The starting design is an 80-residue helical minibinder that lays two helices across the strands of its target, a DUF736 domain-containing protein from Bradyrhizobium sp.

Target sequence: MGPWTGRDRDSDQTFTRAEDGSFTGTIKTLSLNVKARLLPAEPSQSEKAPNLRVMAGTIEIGAAWQRTSKENTIYHSVKLDDPSFPAPIYANLVAVDDAYALVWSR

Starting binder sequence: SDEEEEAVERLARLLKVAYELAKAVFGDPGDDDDDDEAEGFKMSIRNYAAYLASQYGPLIKNNKDLKKKFEKFVKVISNN

Computed backbone of the complex, before any changes:
């Protein structure tokens, strides 16, 4: 176990990947402090359909798309959008050390 | 101190990741550059750069390696 299981204390939005391809972590903002899971989405015929659903408990609050950079780095584009949000939240999920960081700011 | 050294090392790793992410999102992205969602993801990274400057400015300014890494990251998001 490393000395850090997440990011520094100012940005505590670290996710852990499970063998089934899901991610689990916490999304913290001024108005939002929820445990979230990114779960594999059902297959879709739409080429723009998300690869993951973002869940807070039983409530779907967003979606994520797996991307591959031109340098062959895999990351996820994550959009959080729920009727209770004043605006969508756009974030990127990226590997950092032995975990994943949700990189965003509004 | 040991706490400062660990913070420097962690921030260096964060800046490396931020730079690689910026290259991926802002680099030659193809036909989807005008997409509203694509612009949202880019703006989120720009806002993240401002956040890092706000939270870690003194540490970045006082460490030559961190300053170079931060400037490299900012250059990618500013030139695209």
């Amino acid at each position: 176990m490393g000395p850090w299981t997440g990011r520094d204390r100012d940005s505590d939005q670290t996710f852990t990947r499970a063998e089934d391809g899901s991610f689990t972590g916490t999304i913290k903002t001024l108005s939002l402090n929820v445990k979230a899971r990114l779960l594999p989405a059902e297959p879709s015929q739409s080429e723009k359909a998300p690869n993951l659903r973002v869940m807070a408990g039983t409530i779907e609050i967003g979606a994520a798309w797996q991307r591959t950079s031109k340098e062959n780095t895999i990351y996820h584009s994550v959009k959080l959008d729920d009727p209770s949000f004043p605006a969508p939240i756009y974030a990127n999920l990226v590997a950092v050390d032995d975990a994943y960081a949700l990189v965003w700011s509004r | 101190s040991d706490e400062e050294e660990e913070a420097v090392e962690r921030l260096a790793r964060l800046l490396k990741v931020a730079y690689e992410l910026a290259k991926a999102v802002f680099g030659d992205p193809g036909d989807d550059d005008d997409d509203d969602e694509a612009e949202g993801f880019k703006m989120s990274i720009r806002n993240y750069a401002a956040y890092l400057a706000s939270q870690y400015g003194p540490l970045i300014k006082n460490n030559k390696d961190l300053k170079k890494k931060f400037e490299k990251f900012v250059k990618v998001i500013s030139n695209n």

All structures and binding outcomes here are computed predictions, with no experimental measurements behind them.

On the binder's first helix, Val17, Leu21, Ala24 and Val25 cover a patch that includes target Tyr75, Val94, Val96 and Val103. On its second, Phe41 rests against target Ser77, Val78, Tyr90 and Ala91, and Tyr48 against target Val103. Around these contacts, binder Arg13, Lys23, Asp28 and Glu37 form salt bridges with target Asp97, Glu71, Lys70 and Lys79, respectively. This design is the current lead until a variant improves on it.

## Variant 1: E6S and Y51N

Against the target, E6S with Y51N makes for an essentially unchanged binder in the prediction. Binder position 6 has no lasting contact either way. Asn51 hydrogen-bonds to target Ser105, which the tyrosine only grazes, while binder Val17 loses target Val96. Neither mutation is kept.

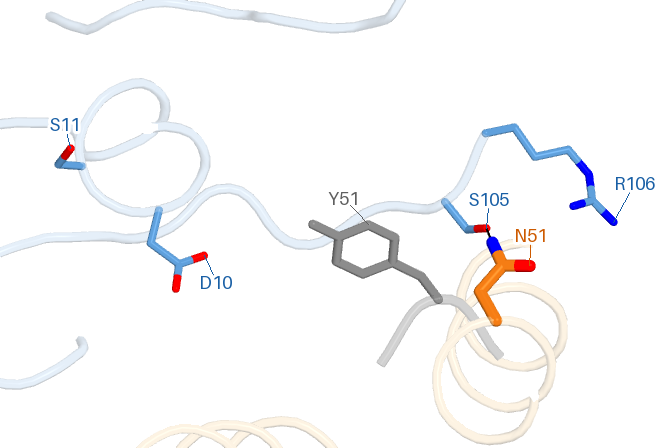
Y51N near target Asp10, Ser105 and Arg106, with the old side chain gray, the new one orange and target residues blue. In every panel, a dashed line is a polar contact in that particular model; the description keeps to bonds found in a majority of the models.

## Variant 2: L14K and L21F

From what the model says, L14K with L21F likely diminishes binding, and no reliable pose emerges. Binder Leu21 fits against target Tyr75, Asn92 and Val103, where a ring may be too bulky. Binder Leu14 has no stable target contact, but a charge there could disturb the fold.

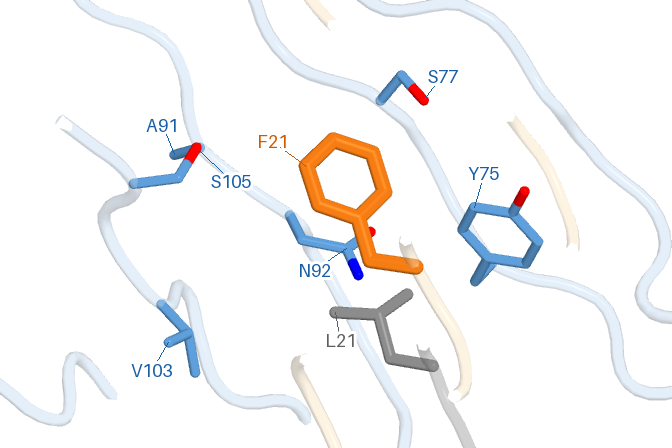
L21F among target Tyr75, Asn92 and Val103.

## Variant 3: E37L and F41A

When E37L and F41A are introduced into the current lead, predicted binding is weakened and the placement becomes uncertain. Leucine cannot form the salt bridge to target Lys79, and alanine lacks the ring that covers target Ser77, Val78 and Tyr90. Either loss could be responsible.

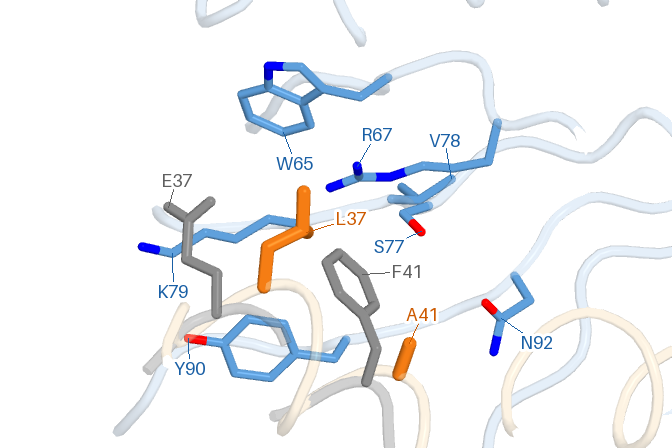
E37L and F41A facing target Ser77, Lys79 and Tyr90.

## Variant 4: D28L and N47Q

If we introduce D28L and N47Q, we see looser predicted binding, with no dependable complex to inspect. The binder's loop gives up the charge that pairs with target Lys70, and the amide lying against target Ser105 and Arg106 is lengthened. The two effects cannot be separated.

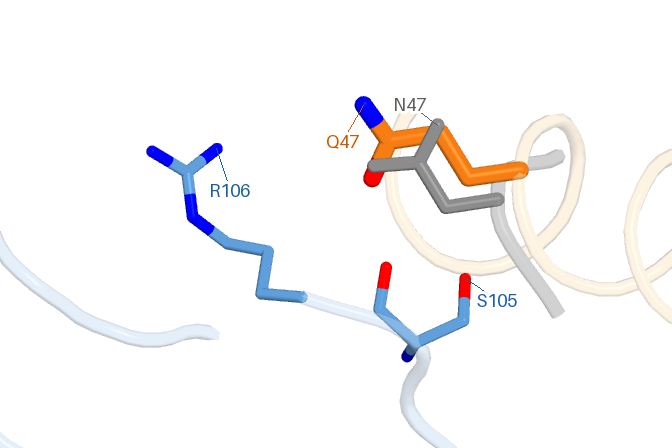
N47Q beside target Ser105 and Arg106.

## Variant 5: L21M and A24N

L21M with A24N makes for a worse predicted binder, which the model cannot place with confidence. Both original residues touch target Tyr75, and binder Ala24 also meets target Ser69. A flexible methionine and a larger, polar asparagine may suit this close fit poorly.

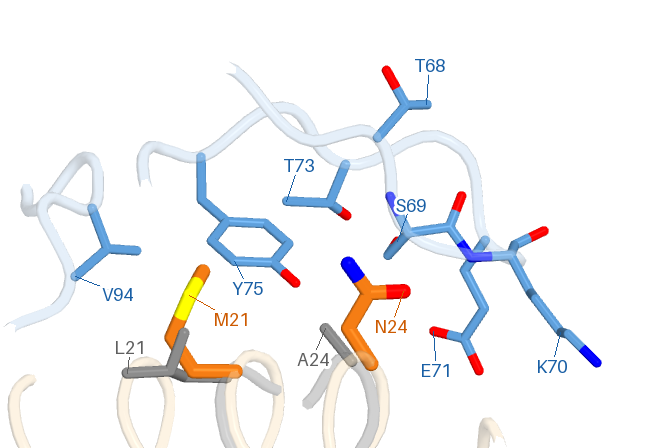
L21M and A24N laid onto the earlier design's pose, near target Ser69, Thr73 and Tyr75.

## Variant 6: E6K and Y48E

According to the model, E6K with Y48E likely diminishes binding and leaves the pose unresolved. Binder Glu6 has no regular target partner, whereas Tyr48 leans on target Val103. A carboxylate beside that hydrophobic side chain is a plausible cost, though it is not tested alone.

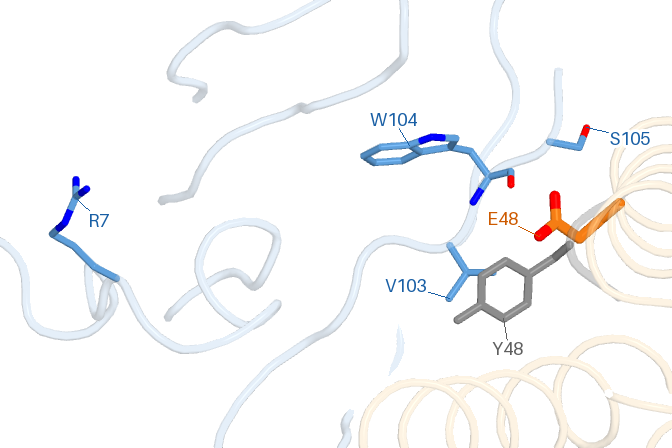
Y48E near target Val103, Trp104 and Ser105.

## Variant 7: E6A, L14D and F41Q

When E6A, L14D and F41Q enter the current lead, computed binding is weakened, and no convincing pose is found. Of the original residues, only Phe41 consistently touches the target. Losing its ring may matter, as may placing aspartate, a poor helix former, within the binder's first helix.

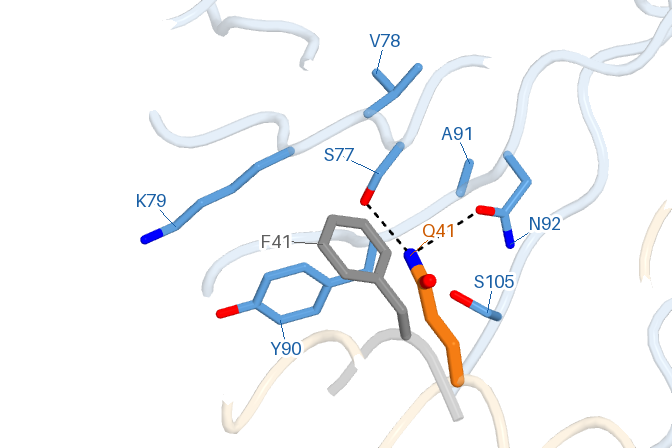
F41Q near target Ser77, Val78 and Tyr90.

## Variant 8: K16R and E37D

If we introduce K16R and E37D, we see tighter predicted binding. The shorter Asp37 retains the salt bridge to target Lys79 and the contact with Tyr90, while also nestling against the lysine and hydrogen-bonding to the tyrosine. Binder position 16 shows no persistent contact before or after, so the visible gains lie at Asp37, although an arginine contribution is not excluded. Both mutations are carried forward.

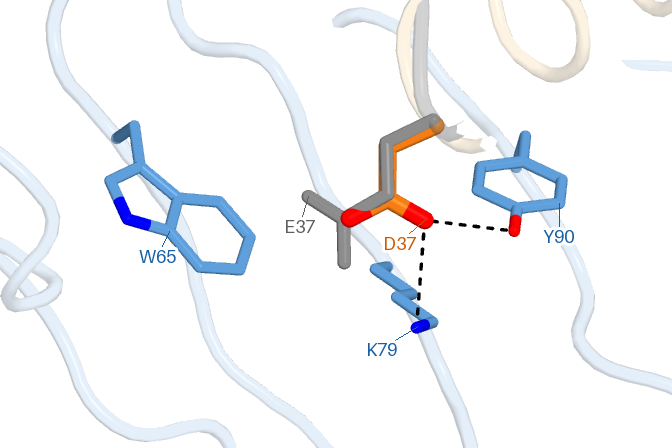
E37D with target Trp65, Lys79 and Tyr90.

## Variant 9: V17A, E20I and A49F

Against the target, V17A, E20I and A49F make for a far better predicted binder. Replacing binder Glu20 removes a negative charge close to target Glu71, and the isoleucine lightly brushes target Thr73, Val94 and Ala95. Binder Ala17 keeps target Val96 but lets go of Val94, while position 49 has no steady partner in either form.

The pose also shifts. Binder Arg13 reaches target Val96, binder Ala24 reaches target Thr73, and binder Phe41 exchanges its contact with target Ala91 for a backbone hydrogen bond to Asn92. Relieved repulsion and a smaller residue at 17 may allow better seating, but the credit belongs to the set. This variant becomes the current lead.

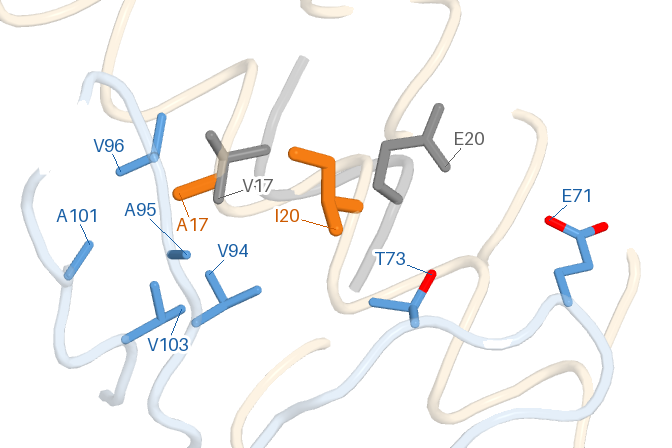
V17A and E20I near target Glu71, Thr73, Val94 and Val96.

## Variant 10: V25L and I45L

From what the model says, V25L with I45L likely enhances binding. Binder Leu25 lies against target Tyr75, as the valine does, and the glancing contact of position 45 moves from target Asn92 to Val103. Binder Ala24 loses target Thr73. These contacts do not readily explain the gain, though leucine's preference for helices may contribute. Both mutations join the current lead.

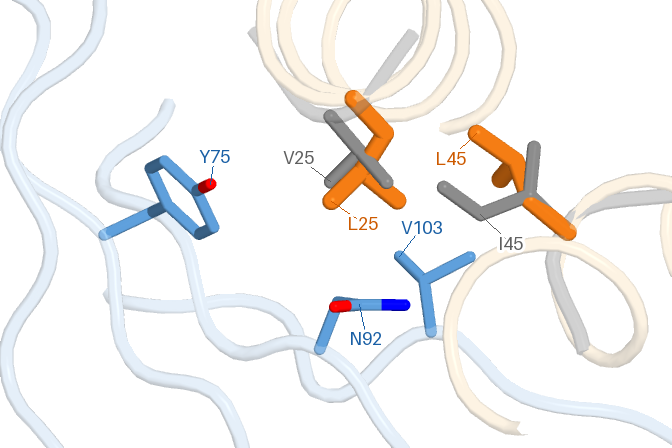
V25L and I45L with target Tyr75, Asn92 and Val103.

## Variant 11: F41Q and Y48F

When F41Q and Y48F are introduced, modelled binding is weakened. Binder Gln41 still touches target Ser77 and Tyr90 and hydrogen-bonds to Asn92 and the Val78 backbone. Binder Phe48 adds target Trp104, and binder Arg13 settles against target Thr14. These additions apparently fail to repay the lost ring at 41, the lost hydroxyl at 48, or both.

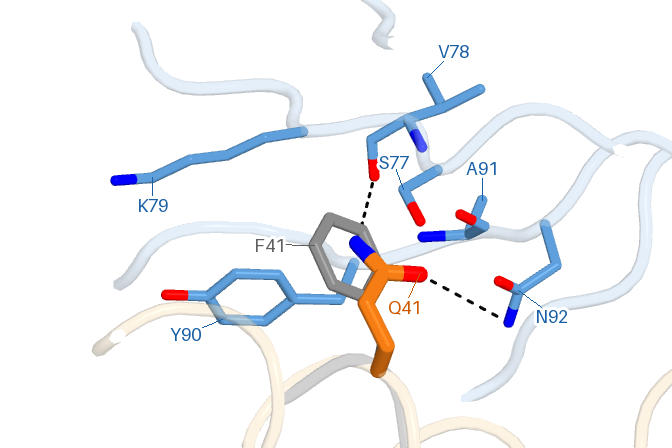
F41Q among target Ser77, Val78, Tyr90 and Asn92.

## Variant 12: L25F and D37N

If we introduce L25F and D37N, we see much looser predicted binding and no trustworthy pose. Phenylalanine may crowd target Tyr75, while asparagine keeps the shape of aspartate but lacks the charge that pairs with target Lys79. Either could contribute.

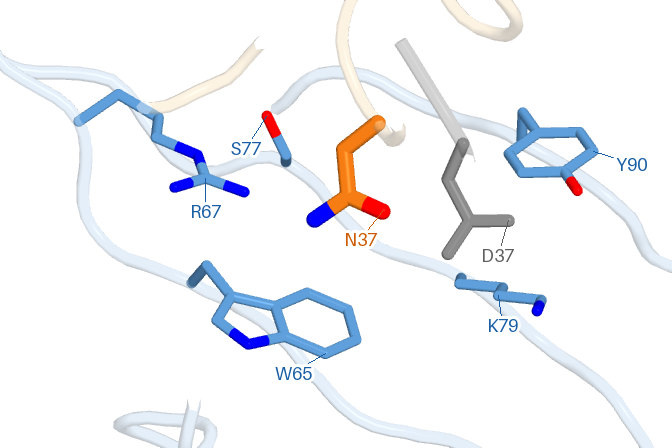
D37N laid onto the earlier design's pose, near target Lys79 and Tyr90.

## Variant 13: F41Q and N63Y

F41Q with N63Y makes for a far worse predicted binder, whose position on the target is unclear. Binder Asn63 lies in a loop without lasting target contact. Removing the ring from target Ser77, Val78 and Tyr90 is the more direct explanation, but the loop mutation may add to the cost.

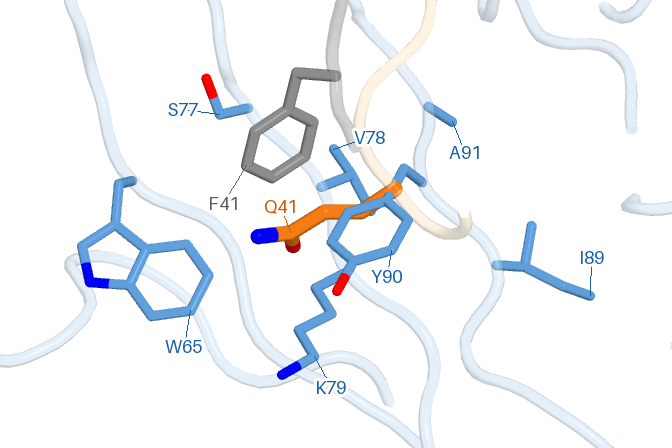
F41Q laid onto the earlier design's pose, near target Ser77, Val78 and Tyr90.

## Variant 14: E3S and D37Q

The model suggests that E3S with D37Q likely has little effect on binding. Binder position 3 loses a faint contact with target Trp4. Gln37 hydrogen-bonds to target Lys79, giving up the salt bridge and the Tyr90 contacts, while binder Phe41 gains contact with that lysine. A charge at 37 thus seems dispensable, which shifts suspicion in variant 12 toward L25F. The current lead stands.

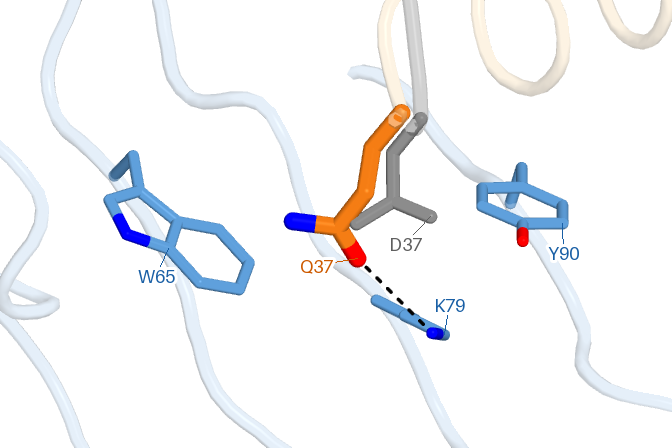
D37Q with target Trp65, Lys79 and Tyr90.

## Variant 15: E3A and F41A

When E3A and F41A enter the current lead, predicted binding is greatly weakened, with no well-defined complex. Binder Glu3 only skims target Trp4, whereas Phe41 sits squarely on the target's strands. The gap left by its ring is the likelier cause.

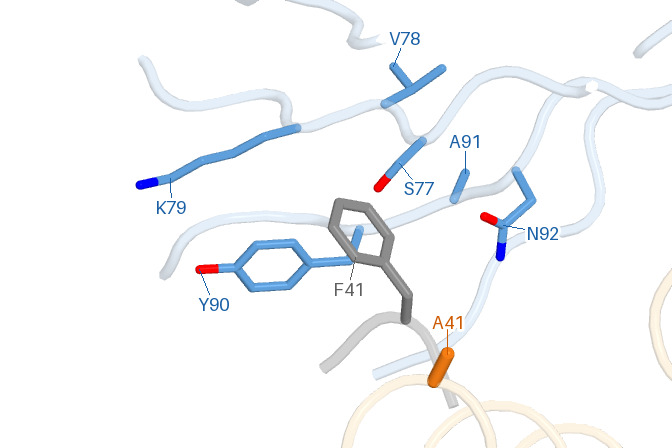
F41A over target Ser77, Val78 and Tyr90.

## Variant 16: G40Y and Y51K

If we introduce G40Y and Y51K, predicted binding holds about steady. Binder Tyr40 rests on target Tyr90, which glycine hardly reaches, but Lys51 gives up target Asp10 and only grazes Ser105. Binder Asp37 also fits less closely against target Lys79. Gains and losses may cancel, and neither mutation is kept.

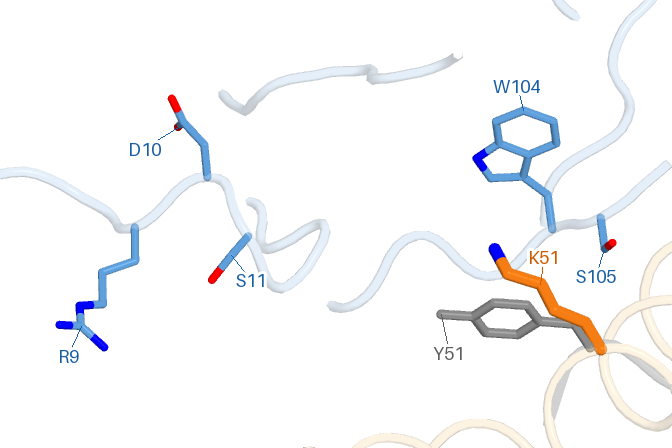
Y51K near target Asp10 and Ser105.

## Variant 17: L21I and Y48F

Against the target, L21I with Y48F makes for a far worse computed binder, with no reliable placement. Binder Leu21 sits among target Tyr75, Asn92, Val94 and Val103, where isoleucine, branching nearer the backbone, may fit badly. Y48F removes a hydroxyl from the ring lying against target Val103 and Ser105, but variant 11 retains a pose with it, which points tentatively to L21I.

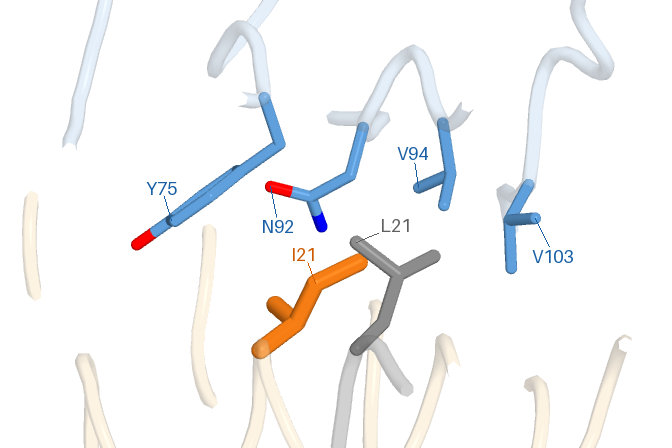
L21I among target Tyr75, Asn92, Val94 and Val103.

## Variant 18: R13K and F41H

From what the model says, R13K with F41H likely diminishes binding sharply. Binder Lys13 keeps target Val96 but loses the hydrogen bond to Thr14. Binder His41 touches target Ser77 and Tyr90 and hydrogen-bonds to the Val78 and Ala91 backbones, but the bond to Asn92 disappears. Binder Asn47 and Tyr48 lose target Arg106 and Ser105, respectively, suggesting poorer seating of the second helix.

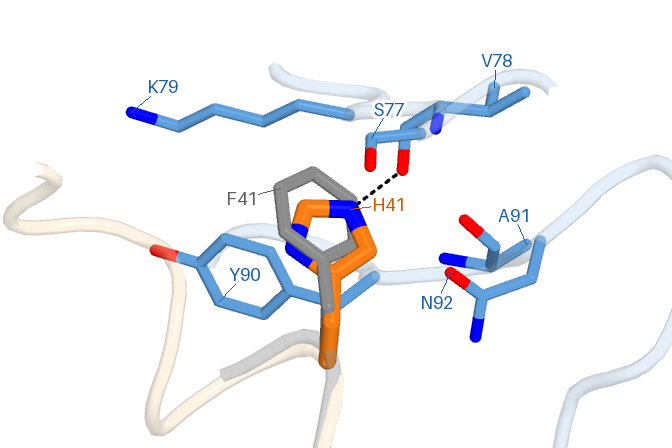
F41H among target Ser77, Val78, Tyr90 and Ala91.

## Variant 19: F41Q, Y48F and K64P

When F41Q, Y48F and K64P are introduced, predicted binding is weakened. Binder Gln41 again hydrogen-bonds to target Asn92 and the Val78 backbone, and binder Phe48 keeps target Val103 and Ser105. Position 64, in the binder's third helix, has no regular target contact either way. As in variant 11, polar bonds seem a poor substitute for the ring at 41.

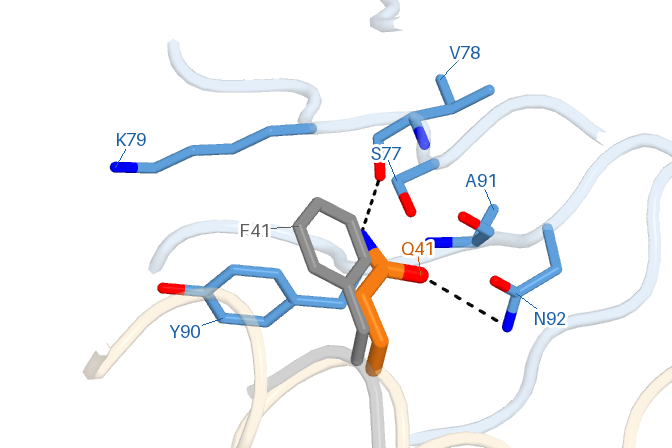
F41Q beside target Val78, Tyr90 and Asn92.

## What the target favors

The best design is variant 10, which carries K16R, V17A, E20I, V25L, E37D, I45L and A49F. It is predicted to bind far better than the start, through a confidently modelled interface.

Final binder sequence: SDEEEEAVERLARLLRAAYILAKALFGDPGDDDDDDDAEGFKMSLRNYFAYLASQYGPLIKNNKDLKKKFEKFVKVISNN

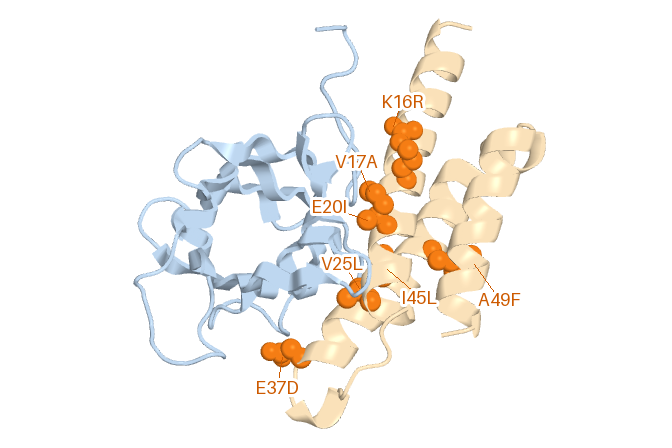
The final complex, with the target pale blue, the binder pale orange and side chains that differ from the start as orange spheres.

The predictions favor two hydrophobic anchors on the binder: leucine at 21, against target Tyr75, Asn92, Val94 and Val103, and phenylalanine at 41, against target Ser77, Val78 and Tyr90. Every variant replacing either fares worse, although none changes them alone. Around them, the favored binder has alanine at 17 against target Val96, alanine at 24 and leucine at 25 against target Tyr75, and tyrosine at 48 against target Val103 and Ser105.

At the rim, the predictions favor a polar partner for target Lys79 at binder position 37, either aspartate or glutamine, and an uncharged residue at 20, near target Glu71. In the final design, binder Arg13 hydrogen-bonds to target Thr14, Arg16 pairs with target Asp97, and Ser44 bonds to the target backbone. Binder positions 3, 40 and 51 appear more tolerant. The changes to avoid are like charges across the interface, small or polar replacements for Phe41 even when they add hydrogen bonds, and seemingly conservative reshaping of Leu21.